Student: The target is the ribonuclease E inhibitor RraB from Betaproteobacteria: MQDTWPSDADGDVFRRLASDDFDFSMSHSIDFNVDFDSWPPSPDLVTVLKNQYPKLRVFEPRDGYRGYIQFVVDAKLTYELVMFVQSEVSALVRSYGGICESWGVMNK

The starting nanobody, numbered sequentially along its chain, is: QVQLQESGGGLVQAGGSLRLSCAASGRTYRIKARGWFRQAPGKEREFVATINLRRPQHYYTDSVKGRFTISRDNAKNTVYLQMNSLKPDDTAVYYCAASGTRIFVYYSAELYDYWGQGTQVTVSS

Predicted complex (target, then binder):
């Protein structure tokens, strides 16, 4: 079987999911996480993110863990999508001390 | 490089409780998540619970929500599964697992790099 994804951490996950029963043809709830150098993030940033990604939750610091923002995109899971979202959101949040470098799938 | 060892399995009557433990040793600094899967005879392995070690998030399969609780003790490199209100359908070999990836598809066994050898849980009616 030919490798159809780049040789990076995100591409490796796609190859692993392809070897499982993951259904790439259906829509999934894909979560993305934004971490920050300091807490809380600017309310203006939260407003901008929520306008673009309305399924957004703010998770306050607790139990020694830092706070973070998580938003969900309902879409077919593709490498192009996850790389685009991580890149575009990271560019948006960088000046606020933020970064978007993790994602996950919340449902089967 | 990472070894996982389950303990705490056994025989229990329906409605009872058990606590499973999973101790990790070796190069544990790369582990991002720890989870539990189970396999009943003649069935495929299924996801039970997972905990994200970077964020205070826990996920459970629907059939165990409200009955099972995953937790951790970082000082001991140990993850626990508290199983309450046990049912005969919970009978299975329980496996602990660990993932080193920053990408979190919590229910997919393929995303877990390290596995224990399993501990039997038997729930009598």

Tutor: All structures and outcomes here come from a prediction model, and real binding may differ.

Student: What does arginine in place of the binder's Ser108 do?

Tutor: Predicted affinity falls sharply. This CDR3 serine hydrogen-bonds to the target's Asp20, and with arginine the model finds no reliable binding arrangement. Although the charge suits aspartate, the long side chain may not fit. The starting design remains the incumbent.

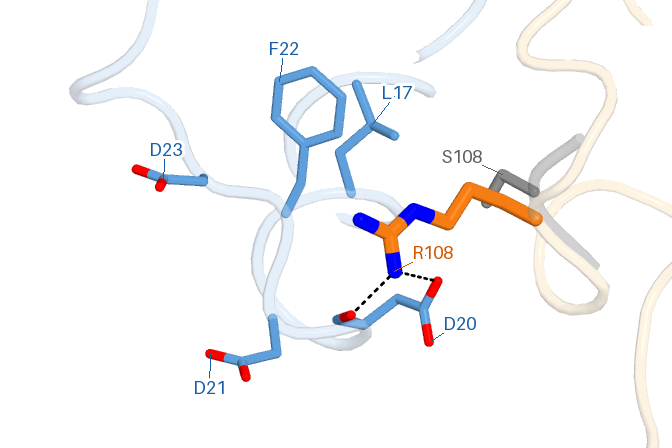
Arginine in place of Ser108 near target Leu17 and Asp20, with the old side chain gray, the new one orange and target residues blue. These views use one predicted model apiece and draw its polar contacts as dashes; the discussion ignores those that don't recur across predictions.

Student: And arginine in place of Tyr106, with phenylalanine in place of Tyr107?

Tutor: The pair is predicted to be strongly deleterious. These CDR3 tyrosines lie against the target's Val105 to Lys108 stretch and hydrogen-bond to its backbone. The mutant cannot be placed with confidence, and neither substitution can be blamed alone.

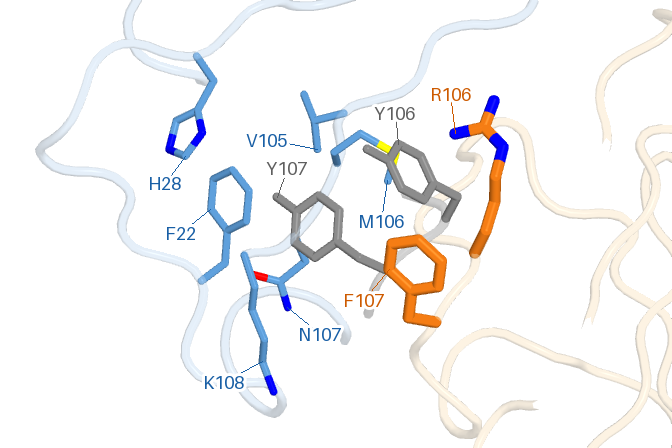
Arginine and phenylalanine in place of Tyr106 and Tyr107, beside target Val105 to Lys108.

Student: What about glycine in place of Pro56, in CDR2?

Tutor: Predicted affinity rises, making this the incumbent. Proline rests against the target's Arg62 and Tyr65, whereas glycine only grazes Tyr65. However, the binder's Arg54 gains packing and a backbone hydrogen bond with target Arg66, despite their like charges. A more flexible loop may permit this, outweighing some lost CDR3 contacts.

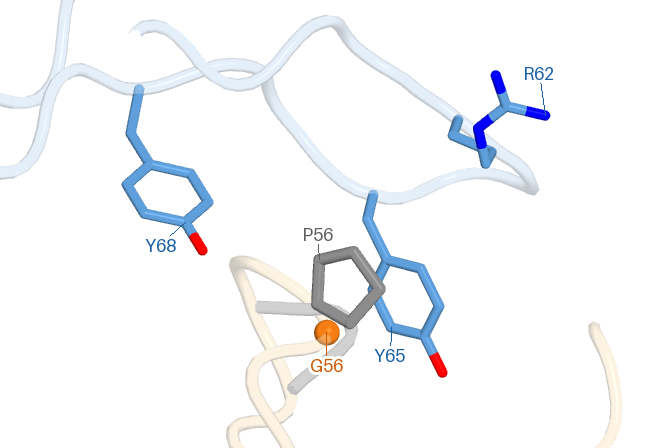
Glycine in place of Pro56, with target Arg62, Tyr65 and Tyr68.

Student: How about glycine in place of Tyr59 and arginine in place of Thr101?

Tutor: Predicted affinity falls steeply, and no dependable pose emerges. Tyr59 in CDR2 leans on the target's Met106, while Thr101 in CDR3 skims its Val13. Either losing the ring or adding a bulky charge could be responsible.

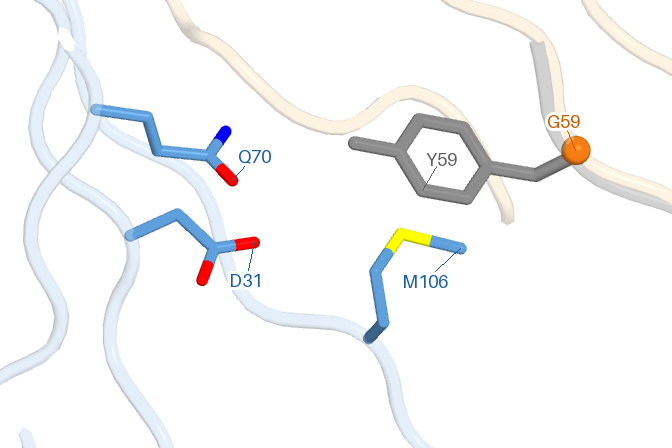
Glycine in place of Tyr59, laid onto the incumbent's pose near target Asp31, Gln70 and Met106.

Student: What happens with glycine in place of Tyr107?

Tutor: It is predicted to be deleterious. Tyrosine covers the target's Met106, Asn107 and Lys108 and hydrogen-bonds to the Asn107 backbone. Glycine keeps only a faint touch on that asparagine, suggesting that the position needs a side chain.

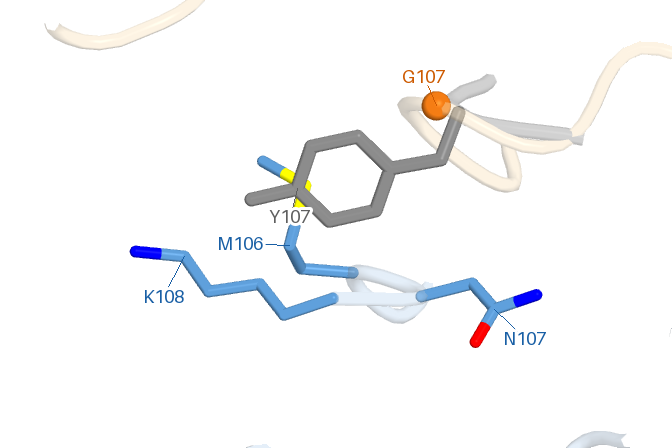
Glycine in place of Tyr107, beside target Met106, Asn107 and Lys108.

Student: Suppose we put arginine in place of Ile103 and tyrosine in place of Leu111?

Tutor: There is a large fall in predicted affinity. Both CDR3 residues originally pack against the target's Val13, with Ile103 also meeting Trp103. Tyrosine still reaches Val13, but the new arginine trades that packing for a salt bridge to target Asp10. The binder's Arg102 loses its own bonds to Asp10 and Gln86, so the new bridge may merely displace a better arrangement.

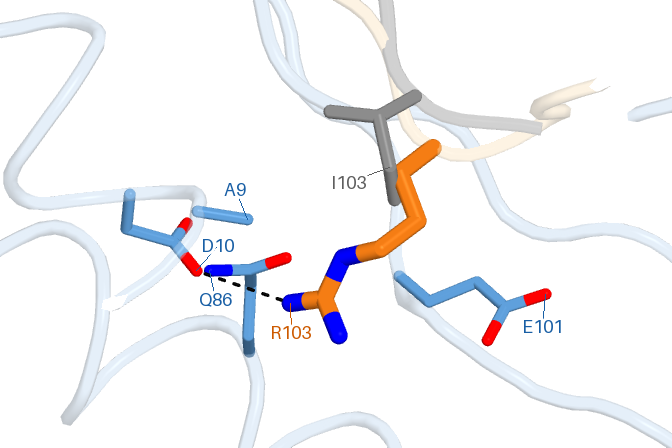
Arginine in place of Ile103 near target Asp10, Gln86 and Glu101, with the old binder laid onto the new pose.

Student: And tyrosine in place of Leu53?

Tutor: This is predicted to be highly deleterious. Both side chains scarcely reach the target's Tyr65, so direct contact explains little. Neighboring Arg54 loses its hold on target Arg66, hinting that the larger ring disturbs CDR2.

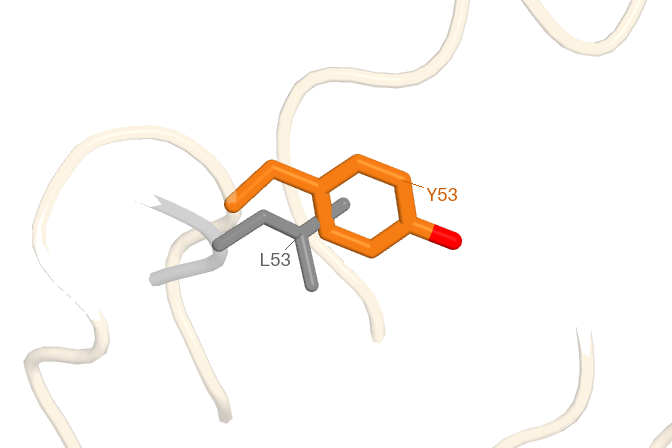
Tyrosine in place of Leu53, with no target residue close enough to draw.

Student: What does histidine in place of Asn52 do?

Tutor: Predicted affinity rises, and this mutant becomes the incumbent. Like asparagine, histidine only brushes the target's Tyr65. The effect may be indirect, through CDR2's shape: the binder's Arg54 gains a hydrogen bond to the backbone of target Phe36, and Ile103 again packs against target Asp10.

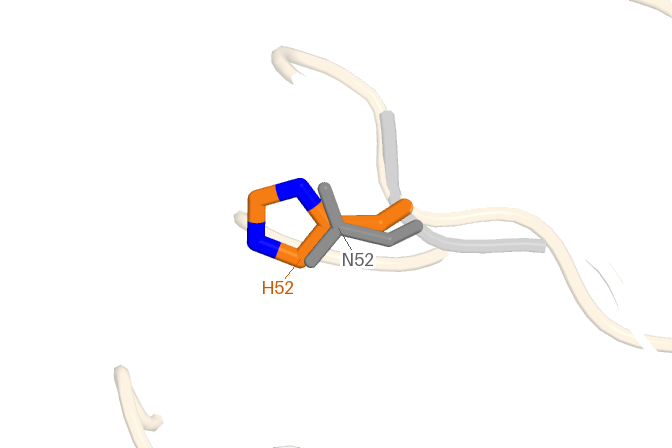
Histidine in place of Asn52, with no target residue near enough to show.

Student: How about histidine in place of Tyr106, with alanine in place of Glu110?

Tutor: Together they are predicted to be beneficial, and both are kept. Histidine contacts the target's Val105 as well as Met106. Alanine retains the backbone hydrogen bond to target Arg16 and now packs there, whereas glutamate lay against Asp20. Removing that pairing of acids may help, though the credit cannot be divided.

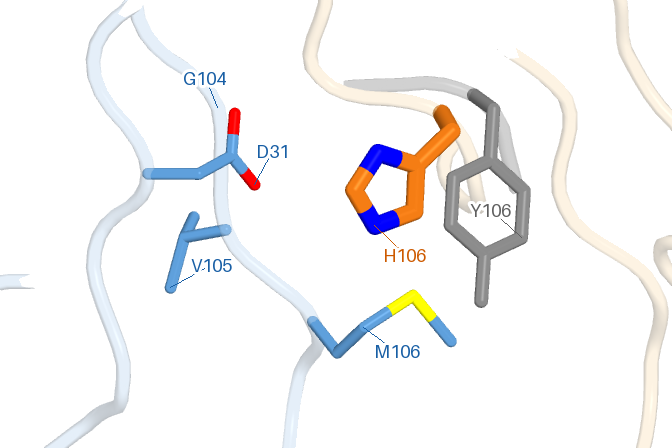
Histidine in place of Tyr106, with target Asp31, Val105 and Met106.

Student: And isoleucine in place of Phe104, with arginine in place of Ala109?

Tutor: Predicted affinity falls. Position 104 keeps its backbone hydrogen bond with the target's Trp103, but the binder's Val105 loses its packing on that tryptophan. Alanine at 109 has no steady contact, and arginine hardly reaches target Asp20, so it seems to offer little in return.

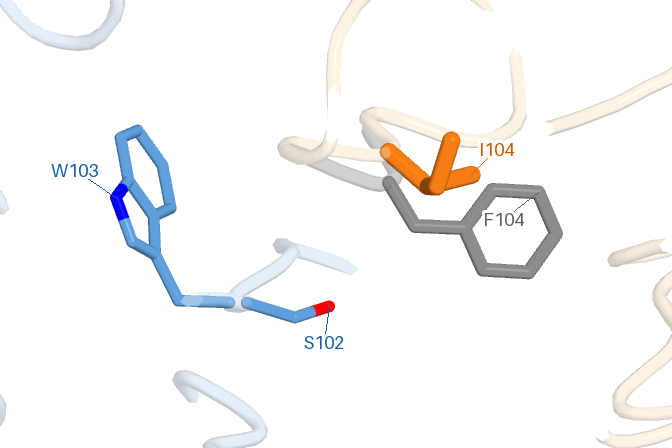
Isoleucine in place of Phe104, beside target Ser102 and Trp103.

Student: What if isoleucine in place of Phe104 comes with aspartate in place of Arg102?

Tutor: That combination is predicted to be deleterious. Arg102 forms a salt bridge with the target's Asp10 and hydrogen-bonds to Gln86 and the Glu101 backbone. Aspartate gives these up and sits near target Asp35, a plausible source of repulsion, although the isoleucine may also contribute.

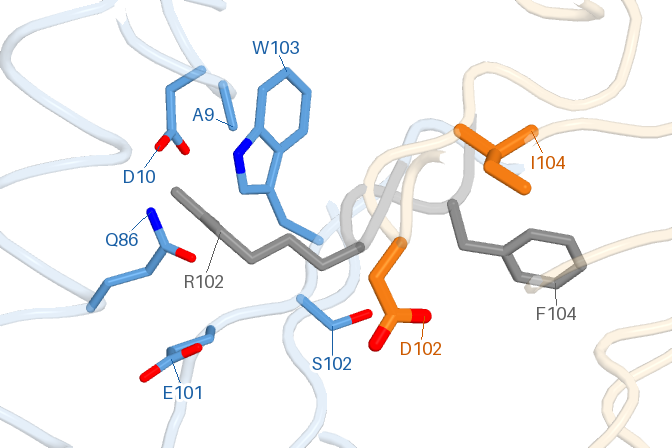
Aspartate and isoleucine in place of Arg102 and Phe104, near target Asp10, Gln86 and Trp103.

Student: And those same substitutions plus methionine in place of Leu111?

Tutor: Predicted affinity again falls below the incumbent's. Methionine keeps leucine's contacts with the target's Val13 and Arg16 and also reaches Leu17. The extra packing does not appear to offset the other changes, including the missing salt bridge to Asp10.

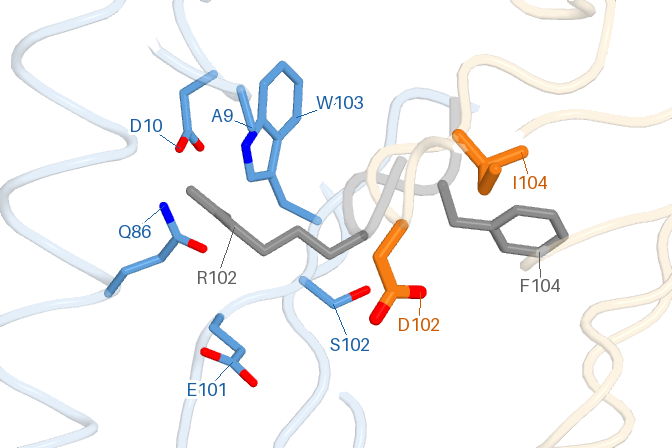
Aspartate and isoleucine in place of Arg102 and Phe104 in this mutant, with target Asp10, Glu101 and Trp103.

Student: What about asparagine in place of Tyr107?

Tutor: It is predicted to be neutral, so tyrosine stays. The smaller side chain loses the target's Leu17 and Val105, but still meets Met106 and Asn107 and adds a hydrogen bond to the latter's backbone. An aromatic ring seems dispensable here.

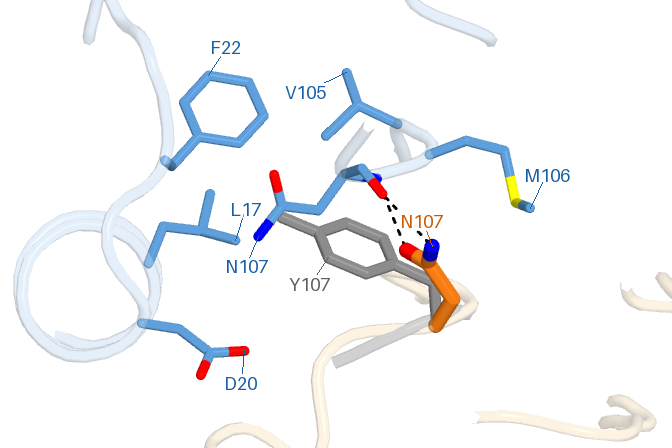
Asparagine in place of Tyr107, with target Leu17, Val105, Met106 and Asn107.

Student: What does isoleucine in place of Phe104 do alone?

Tutor: Predicted affinity falls. Backbone pairing extends from the target's Trp103 to its Val105, but the binder's Ile103, Val105 and Tyr107 each lose some packing. This substitution could therefore explain part of the earlier losses, leaving the separate cost of replacing Arg102 uncertain.

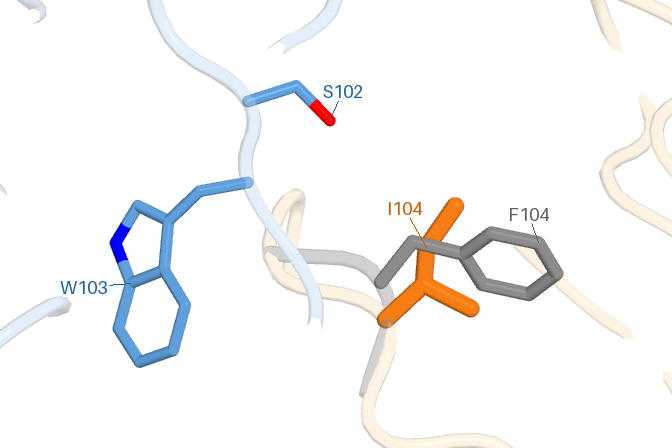
Isoleucine alone in place of Phe104, next to target Ser102 and Trp103.

Student: And lysine in place of Phe104?

Tutor: Lysine is also predicted to be deleterious, despite a new salt bridge to the target's Asp31. As with isoleucine, the binder's Val105 leaves target Trp103, and Ile103 leaves target Ala9. In this version of the loop, phenylalanine may help position its neighbors.

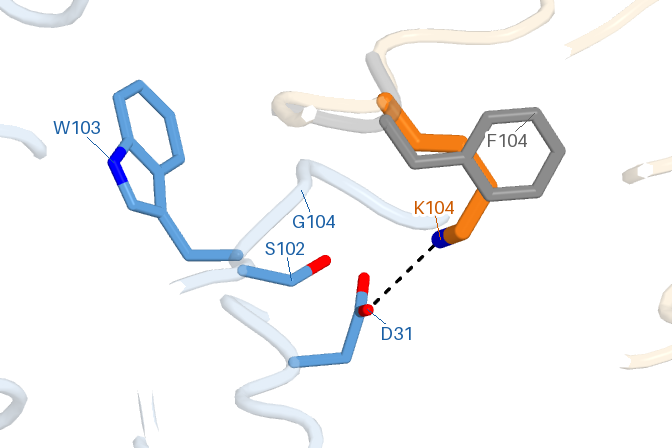
Lysine in place of Phe104, with target Asp31, Ser102 and Trp103.

Student: What about isoleucine in place of Phe104, proline in place of His106 and aspartate in place of Tyr107?

Tutor: Predicted affinity rises, and all three enter the incumbent. Isoleucine pairs through its backbone with the target's Trp103 and Val105. Proline keeps histidine's contact with Met106, while aspartate exchanges some of tyrosine's packing for hydrogen bonds to the backbone of target Asn107 and Lys108. Since isoleucine alone is unfavorable, its companions apparently compensate, perhaps with proline stiffening the loop.

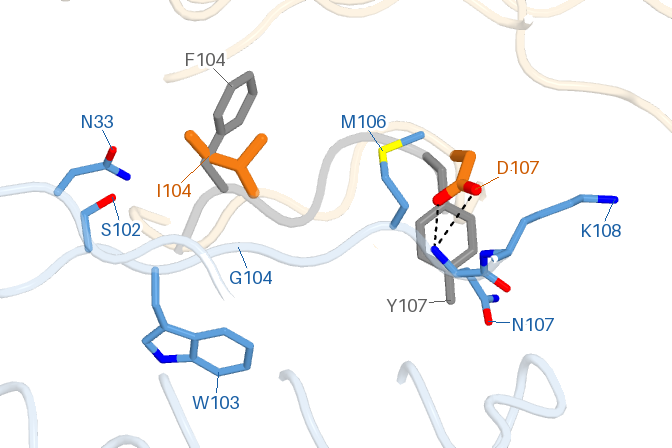
Isoleucine and aspartate in place of Phe104 and Tyr107, along target Trp103, Met106, Asn107 and Lys108.

Student: How about histidine in place of Arg55 and phenylalanine in place of Leu111?

Tutor: Predicted affinity falls a long way. Histidine still packs against the target's Asn33 and Tyr68, but arginine's salt bridge with Asp35 becomes a hydrogen bond, and its bond to Ser102 disappears. Phenylalanine loses leucine's packing on target Val13 and Arg16. Either loss could matter.

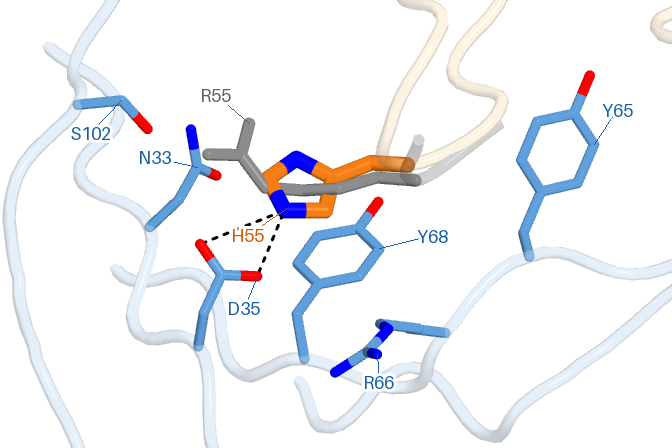
Histidine in place of Arg55, with target Asn33, Asp35, Tyr68 and Ser102.

Student: What happens with tyrosine back in place of Asp107?

Tutor: Predicted affinity holds about level, and aspartate is retained. Tyrosine packs along the target's Met106 to Lys108 without aspartate's hydrogen bonds, apparently an even trade. That points to Pro106 as the likelier source of the earlier gain, at least alongside Ile104.

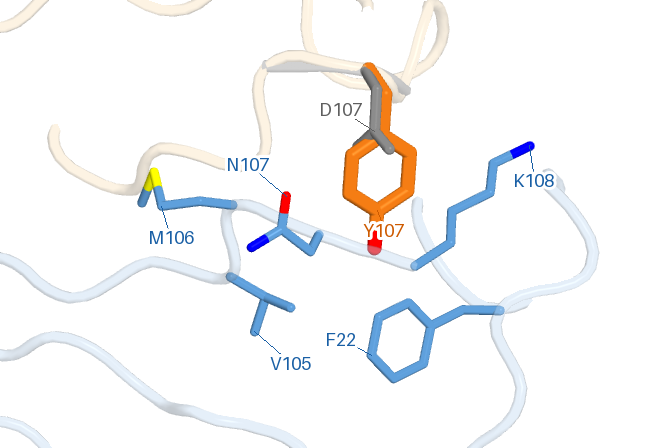
Tyrosine in place of Asp107, beside target Met106, Asn107 and Lys108.

Student: And isoleucine in place of Leu111?

Tutor: The swap is predicted to be neutral, so leucine stays. Isoleucine still meets the target's Arg16 but leaves Val13, which the binder's Thr101 now contacts, perhaps making up the difference.

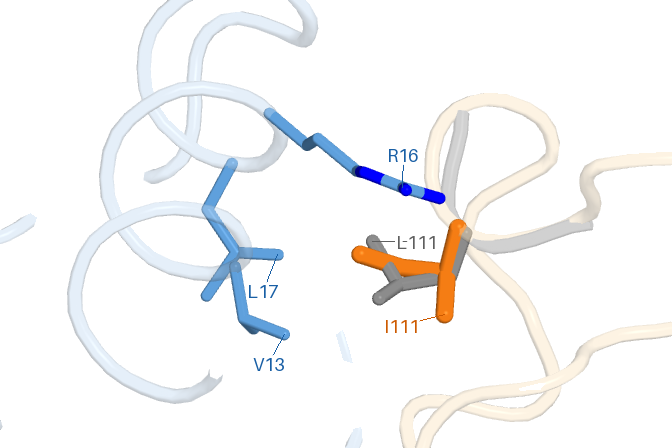
Isoleucine in place of Leu111, with target Val13, Arg16 and Leu17.

Student: Which design comes out best overall?

Tutor: The one carrying His52, Gly56, Ile104, Pro106, Asp107 and Ala110. Its predicted affinity is far above the starting design's, and its interface is modelled with confidence.

Its sequence is: QVQLQESGGGLVQAGGSLRLSCAASGRTYRIKARGWFRQAPGKEREFVATIHLRRGQHYYTDSVKGRFTISRDNAKNTVYLQMNSLKPDDTAVYYCAASGTRIIVPDSAALYDYWGQGTQVTVSS

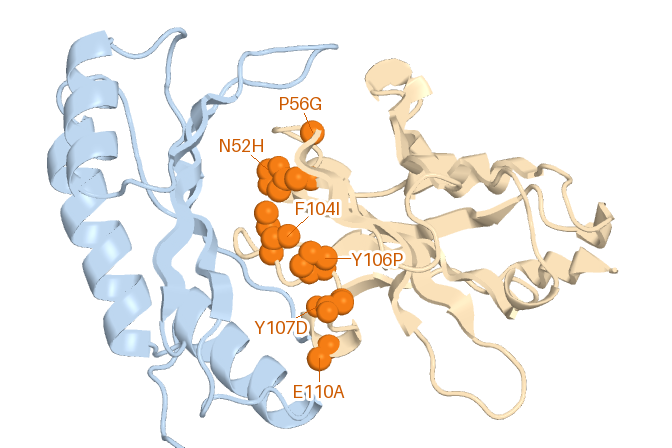
The final complex, with the target pale blue, the binder pale orange and side chains that differ from the start as orange spheres.

Student: So what does this target want from a binder?

Tutor: The predictions favor a CDR3 that pairs through position 104's backbone with the target strand at Trp103 and Val105. Aliphatic residues at binder positions 103, 105 and 111 cover the helix bearing Val13 and Leu17. Proline suits 106 alongside Ile104, and 107 accepts aspartate, tyrosine or asparagine better than glycine.

Around that core, the favored design uses Arg55 for target Asp35, Arg102 for Asp10, Ser108 for Asp20 and Asp113 for Arg16, though only the serine is tested alone. In CDR2, glycine at 56 and histidine at 52 appear to help Arg54 reach the target's backbone.

The predictions argue against arginine at 108 and tyrosine at 53 and, less certainly because they come with other substitutions, against aromatics at 111 or a charge at 103. A new salt bridge is no assurance of higher predicted affinity when neighboring contacts are lost.